Our starting design is a nanobody that lays its CDR3 along an exposed strand of the target, a DNA-binding MarR family transcriptional regulator from Hyphomicrobiales.

The target sequence is MYKLTDSVPYLLNRAGVRIAEVFAQRIAEDDLSVAMYRVLAMLKERRESTLGDLADVVSVEISTLSRLVGTLAKRKLVSRTRPEDNGRIVIVRLTPQGEALTERLMPLAVELERTAVHGMSAEEVAALKNALRRMHSNLPAISAKGKVAG

The nanobody begins as QVQLVESGGGVVQPGRSLRLSCAASGSTKSIASMGWYRQAPGKQRELVASIFIETKYPNYADSVKGRFTISRDNSKNTMYLQMNSLKPEDTAVYYCYADVKLSSSDDDEEYRRYWGQGTQVTVSS

The predicted pose of the binder on its target:
């Protein structure tokens, strides 16, 4: 018997929204949104990424990401690079200022995760992460604009 | 417009060292960063190391940290990659790149990336 409030999608979204709200409060004094932080953190991990690949891994539409990246670039936190032979590709990476800011903020994200999983064993946390990865991999990829070629 | 020429590749035994060079010519004053990618057969091209010119701040892939060192000689417009303790998995074509500032506006971080032709590094006994 299916109940919405006991469903995986409902529980996942509820926890995710709460986590994002708490983190937003912790980074508000840096004039960053959670979405902006996610871009910076992902670039720290990947060193650089095309705009398209970055949109995919942070799960936002490319037009939304392009505006976020533009704002971050004006703040000197990221740079946009176009290959000489392909101006349609945009490569995004952290500037030294963006690197420094991300390094300062990452401990806040680590502390938030620790708070969110308080009382769980290491085995429970590992199982949770594995379940989330499996759930993501079970679902078909969705292109920009949410359209599936037919 | 920037042209990049790599040199220093070759065949070496595991545990040995190589030093790659990337000489830049053309409009080199606008270069803001340089770096190295590598591509092994059947693999995607991956970033190995980069350096910001103004700050000299380097970045390295996890697989090469502690073994590779990127540096630059400003007087010669040449970037180097010192590769120590080489392993068979370091075998690849190594490409240097340079990111050149495009925007005359101070409110954008816009760049154009130029690539070298690549130099082969082979690590085998």
């Amino acid at each position: 018997m299916y109940k919405l409030t006991d469903s995986v999608p409902y529980l996942l979204n509820r926890a995710g929204v709460r986590i994002a709200e708490v983190f937003a409060q912790r980074i508000a004094e840096d004039d960053l949104s959670v979405a902006m932080y996610r871009v910076l953190a992902m670039l720290k991990e990947r060193r650089e990424s095309t705009l398209g690949d970055l949109a995919d891994v942070v799960s936002v539409e490319i037009s939304t990401l392009s505006r976020l990246v533009g704002t971050l670039a004006k703040r000197k936190l990221v740079s946009r690079t176009r290959p000489e032979d392909n101006g349609r590709i945009v490569i995004v990476r952290l500037t030294p200022q963006g690197e420094a800011l991300t390094e300062r903020l990452m401990p806040l994200a680590v502390e938030l995760e620790r708070t969110a999983v308080h009382g769980m064993s290491a085995e429970e946390v590992a199982a949770l992460k594995n379940a989330l990865r499996r759930m993501h991999s079970n679902l078909p990829a969705i292109s920009a604009k949410g359209k599936v070629a037919g | 417009q920037v042209q990049l020429v790599e040199s220093g590749g070759g065949v070496v035994q595991p545990g040995r060292s190589l030093r790659l060079s990337c000489a830049a010519s053309g409009s080199t004053k606008s270069i803001a960063s340089m770096g190295w990618y590598r591509q092994a057969p059947g693999k995607q091209r991956e970033l190995v190391a980069s350096i910001f010119i103004e700050t000299k701040y380097p970045n390295y892939a996890d697989s090469v940290k502690g073994r590779f060192t990127i540096s630059r000689d400003n007087s010669k417009n040449t970037m180097y990659l010192q590769m120590n303790s080489l392993k068979p998995e370091d075998t690849a074509v190594y490409y240097c790149y340079a990111d050149v500032k495009l925007s005359s506006s101070d409110d954008d971080e816009e760049y154009r990336r130029y690539w070298g032709q690549g130099t082969q590094v082979t690590v085998s006994s």

Numbering runs sequentially along each chain, with no antibody scheme. CDR3 pairs backbone to backbone with the target's Arg80, Arg82 and Glu84, while CDR2 rests against its Pro96 and Glu99. Between them, several binder side chains surround the target's Arg93. Every structure and outcome here is computed, not measured. Each step mutates the binder and is compared with the running best.

We begin in CDR3 with p.Glu110Gln and p.Tyr111Phe. Glu110 forms a salt bridge with the target's Arg80, and Tyr111 lies against its Ser79 and Thr81. This variant is predicted to lose a great deal of affinity. It has no reliable placement on the target, so there are no contacts to explain why.

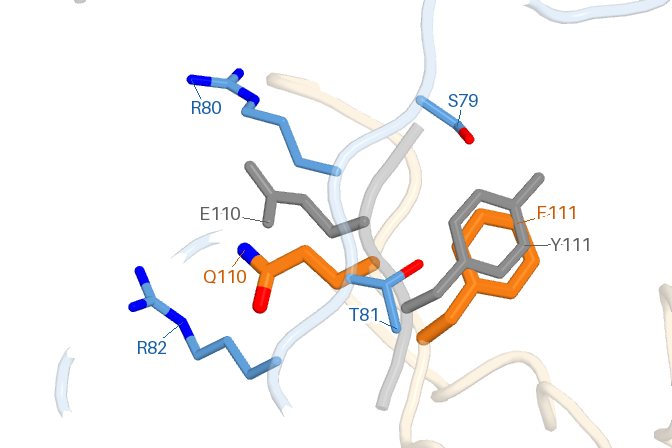
Here are p.Glu110Gln and p.Tyr111Phe by target Ser79 to Arg82, with old side chains gray, new ones orange and target residues blue. Each close-up shows one of several predicted models, with close polar atoms joined by dashes; the discussion ignores those that don't recur across predictions.

The same positions, with the same contacts, now receive p.Glu110Phe and p.Tyr111Asp. These yield a binder predicted to roughly equal the running best, which stays. Phe110 covers the target's Arg80, Arg82 and Val90, and Asp111 keeps the backbone pairing. New packing may offset the lost salt bridge.

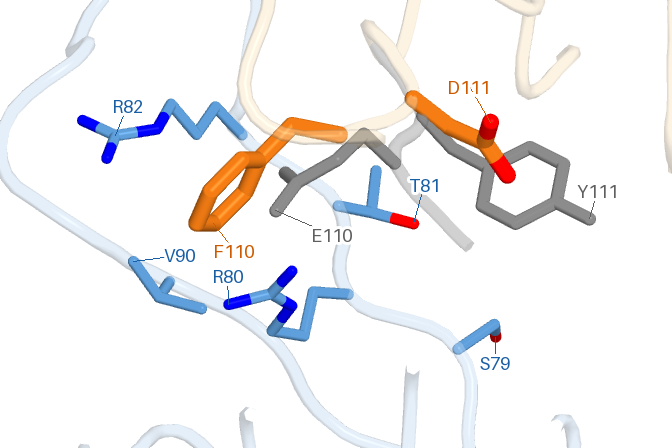
This shows p.Glu110Phe and p.Tyr111Asp with target Ser79 to Arg82 and Val90.

Next come p.Tyr57Trp, in CDR2 against the target's Glu99, and p.Asp108Ala, in CDR3 where the aspartate pairs with its Arg80. Given these, the binder is expected to bind no differently, and we keep neither. Trp57 still meets Glu99, while Ala108 only grazes target Ala73, Lys74 and Lys76. The salt bridge to Arg80 from this position appears dispensable.

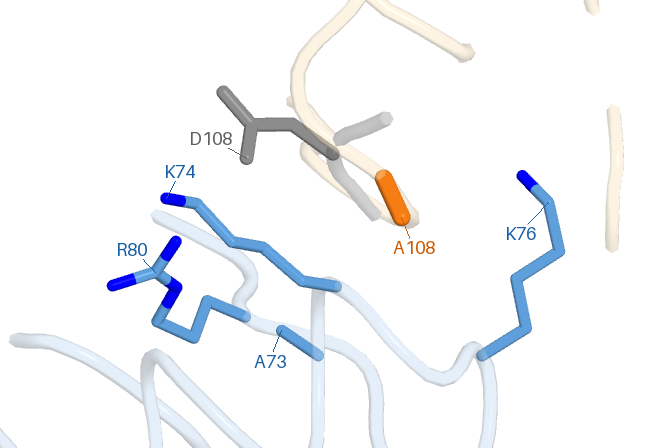
This shows p.Asp108Ala with target Ala73, Lys74, Lys76 and Arg80.

Now take p.Phe52Trp, where the CDR2 phenylalanine rests on the target's Arg93 and Pro96. The variant gains predicted affinity and becomes the running best. Tryptophan keeps those contacts and reaches target Thr95. Its broader ring probably covers this patch more fully, and aromatic faces suit both arginine and proline.

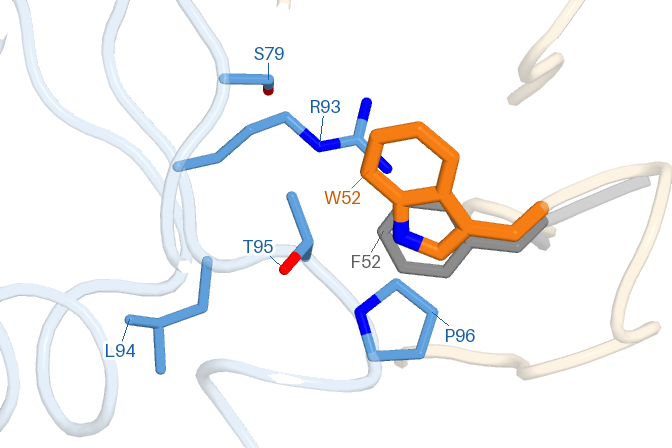
This shows p.Phe52Trp with target Ser79 and Arg93 to Pro96.

The next step pairs p.Ser50Tyr in CDR2 with p.Asp99Gln in CDR3. Both old residues engage the target's Arg93, serine by a hydrogen bond and aspartate by a salt bridge. The pair yields a far looser binder in the prediction and is dropped. No dependable pose emerges; crowding by tyrosine, loss of the countercharge, or both could be responsible.

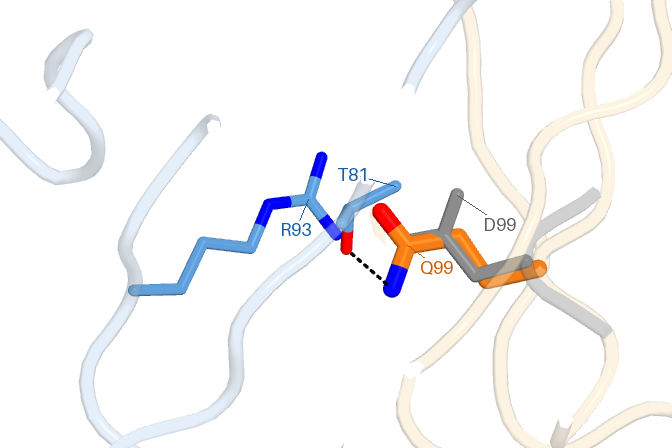
This shows p.Asp99Gln with target Thr81 and Arg93.

Consider p.Pro58Thr and p.Arg112Ile. Pro58, in CDR2, has no lasting contact with the target, and Arg112, in CDR3, lies against its Glu84. With these, the binder is predicted to bind better, and both are carried forward. Thr58 stays off the target and Ile112 still meets Glu84, so contacts do not explain the gain. Isoleucine's preference for strands might help, but neither mutation is tested alone.

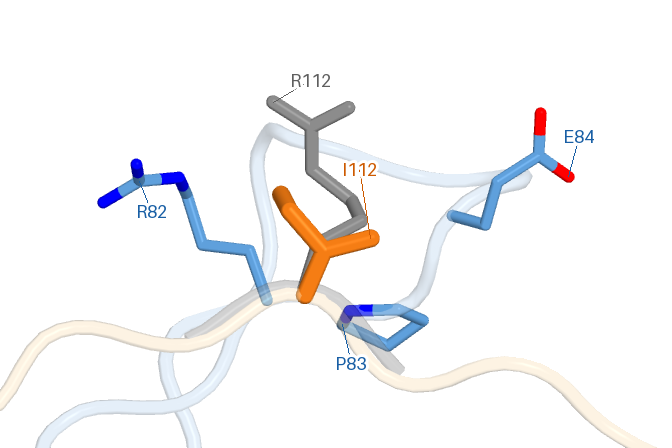
This shows p.Arg112Ile with target Arg82, Pro83 and Glu84.

Then we have p.Thr55Ser, at a CDR2 residue that now just brushes the target's Pro96, and p.Leu102Pro, at a CDR3 residue with no regular contact. The variant gains computed affinity and becomes the running best. Ser55 settles against Pro96, Pro102 stays clear, and binder Asp99 gains contact with target Thr81. Serine may fit more closely, or proline may stiffen the loop.

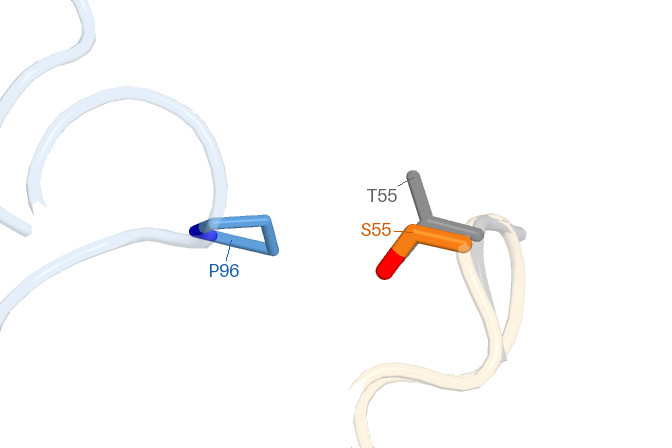
This shows p.Thr55Ser with target Pro96.

In CDR2, p.Trp52Val and p.Ser55Trp change the two residues on the target's Pro96, with Trp52 also covering its Arg93 and Thr95. They yield a much looser predicted binder and are discarded. Trp55 touches Pro96, but Val52 falls out of contact, and binder Tyr57 and Tyr97 lose their partners. A ring at 55 apparently cannot replace one at 52.

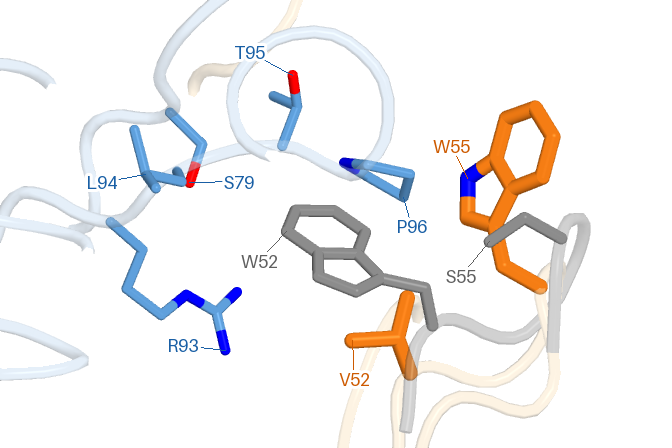
This shows p.Trp52Val and p.Ser55Trp with target Ser79 and Arg93 to Pro96.

We turn to p.Ser55Thr, against the target's Pro96, and p.Tyr111Leu, over its Ser79 and Thr81. Given these, the binder is predicted to bind worse, so the running best stands. Thr55 again only skims Pro96, Leu111 leaves Ser79, and binder Glu109 loses its packing. The looser fit at 55 is a plausible cause, though it is not isolated.

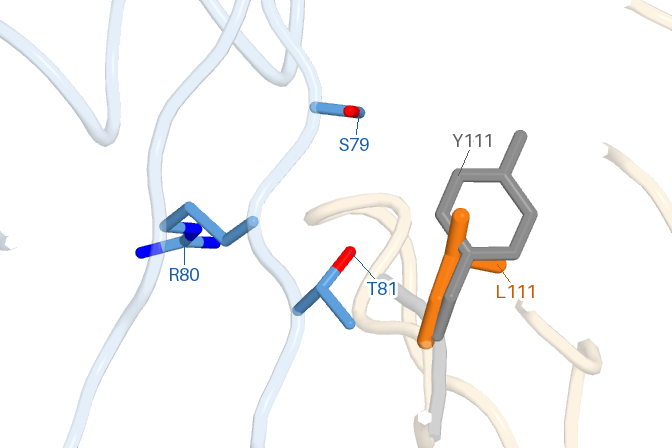
This shows p.Tyr111Leu with target Ser79, Arg80 and Thr81.

In CDR3, p.Tyr97His replaces a tyrosine hydrogen-bonded to the target's Arg93, and p.Tyr111Phe alters the ring over its Ser79 and Thr81. The variant keeps its predicted affinity and is not adopted. His97 loses contact, Phe111 does what tyrosine did, and binder Asp99 gains a hydrogen bond to Thr81. Neither hydroxyl seems essential, which suggests that Phe111 alone does not account for the first step.

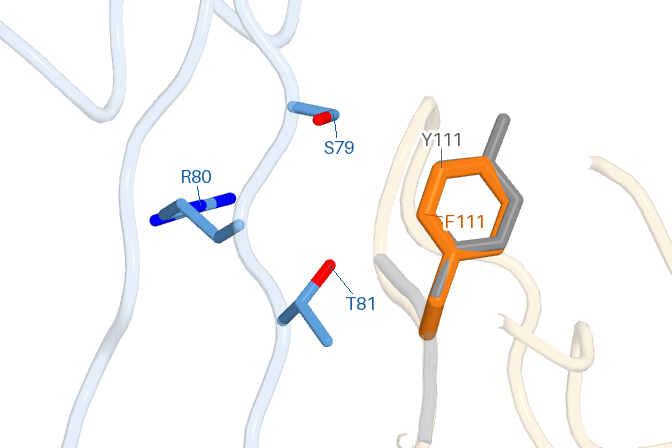
This shows p.Tyr111Phe with target Ser79, Arg80 and Thr81.

Those same tyrosines, on target Arg93 and on Ser79 and Thr81, now undergo p.Tyr97Ile and p.Tyr111His. This yields a binder modelled as equivalent to the running best, which stays. Ile97 is out of contact, and His111 gives up Ser79 but keeps Thr81 and the strand pairing. Position 111 probably contributes mainly through its backbone.

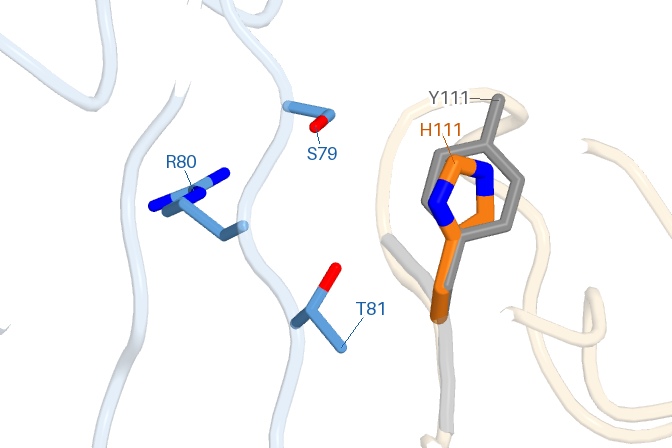
This shows p.Tyr111His with target Ser79, Arg80 and Thr81.

Next, p.Trp52Glu replaces the ring on the target's Arg93, Thr95 and Pro96, and p.Tyr111Ser the ring on its Ser79 and Thr81. With these, the binder is expected to bind far worse, and we keep neither. Glu52 forms a salt bridge with Arg93, while Ser111 retains the backbone pairing and hydrogen-bonds to Thr81. Since 111 accepts varied residues, the likelier cause is that a charge cannot replace tryptophan's broad packing.

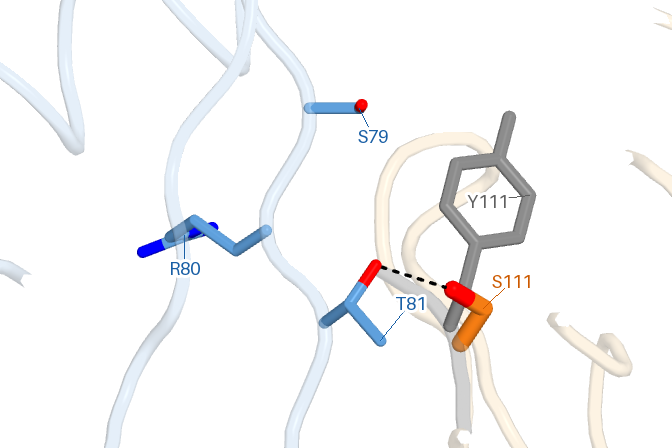
This shows p.Tyr111Ser with target Ser79, Arg80 and Thr81.

In CDR1, p.Ser33Val removes a hydrogen bond to the target's Arg93. The variant keeps its expected affinity, and serine stays. Valine leans on Arg93 instead, apparently an even trade.

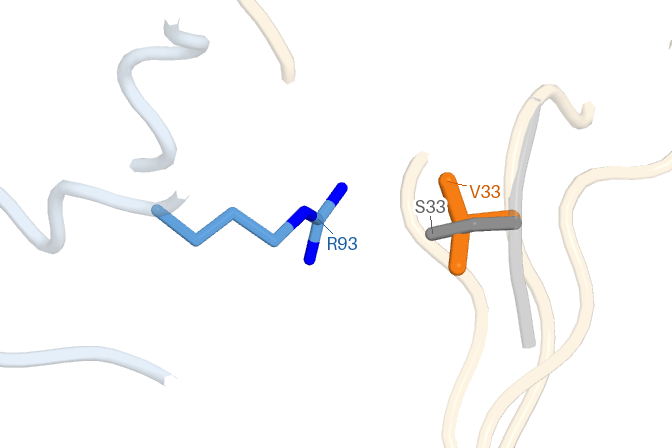
This shows p.Ser33Val with target Arg93.

Now comes p.Arg113Tyr. This CDR3 arginine forms a salt bridge with the target's Glu48 and backbone bonds with its Arg82 and Glu84, while sitting near the like-charged Arg93. The mutation yields a looser predicted binder and is set aside. Tyrosine keeps the backbone bonds and packs against target Thr81 to Pro83 and Ile91. But the salt bridge goes, and Arg93 loses its hydrogen bonds to binder Ser33 and Tyr97 and its contact with Trp52. Those losses probably outweigh the added contacts.

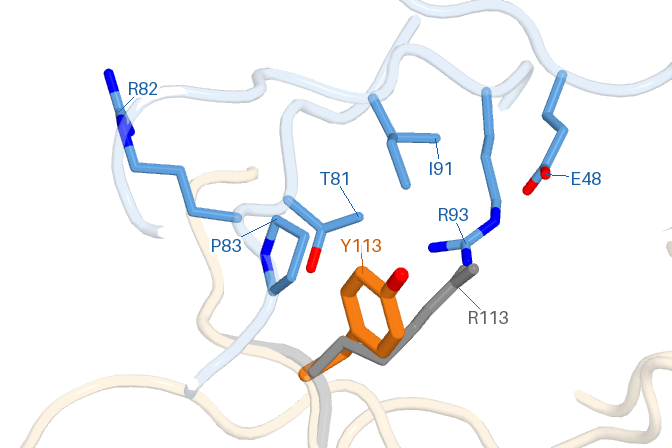
This shows p.Arg113Tyr with target Glu48, Thr81 to Pro83, Ile91 and Arg93.

With p.Ile53Val we change a CDR2 residue that has no persistent target contact. The binder is predicted to bind no differently, and isoleucine stays. Valine is also off the target, so the missing carbon presumably matters little.

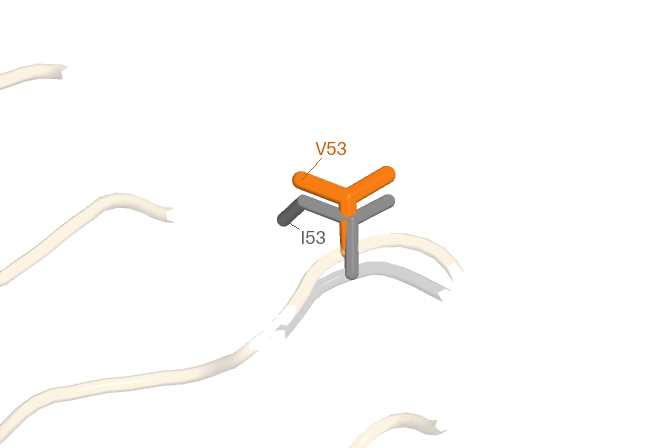
This shows p.Ile53Val, with no target residue near enough to draw.

Take p.Ser50Leu, where serine now only grazes the target's Arg93, with p.Glu110Trp, where glutamate pairs with its Arg80. The variant loses predicted affinity and is dropped. Leu50 presses on Arg93, and Trp110 covers target Arg80, Arg82 and Val90, while binder Glu109 slips off target Ser79 and Thr95. Phe110 made similar contacts in a neutral pair, so bulk at 50 is suspect, though not isolated.

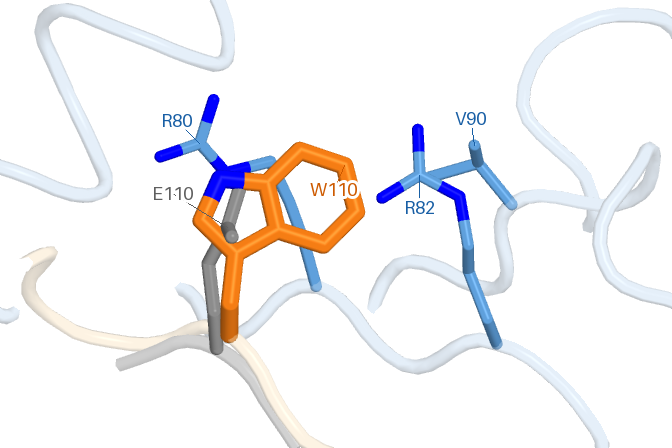
This shows p.Glu110Trp with target Arg80, Arg82 and Val90.

The overall best therefore carries p.Phe52Trp, p.Thr55Ser, p.Pro58Thr, p.Leu102Pro and p.Arg112Ile. It is predicted to bind far better than the start, with a confidently modelled interface.

Its sequence is QVQLVESGGGVVQPGRSLRLSCAASGSTKSIASMGWYRQAPGKQRELVASIWIESKYTNYADSVKGRFTISRDNSKNTMYLQMNSLKPEDTAVYYCYADVKPSSSDDDEEYIRYWGQGTQVTVSS

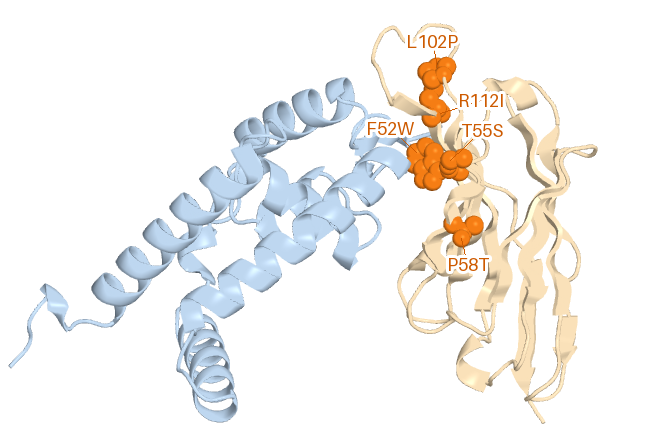
The final complex has the target pale blue, the binder pale orange, and side chains that differ from the start as orange spheres.

So what does this target want? The predictions favor a CDR3 whose positions 109, 111 and 113 pair through their backbones with the target's Arg80 to Glu84 stretch. Most clearly, they favor tryptophan at binder position 52, spread over target Arg93, Thr95 and Pro96, and arginine over tyrosine at 113, facing target Glu48. On weaker evidence from paired mutations, they favor small residues at 50 and 55 and aspartate at 99, opposite target Arg93. Thr58, Pro102 and Ile112 are worth keeping, though their individual roles are unknown. Binder positions 33, 97 and 111 allow some variety. The predictions argue against a small or charged residue at 52, and against buying extra contacts at the cost of the arrangement around the target's Arg93.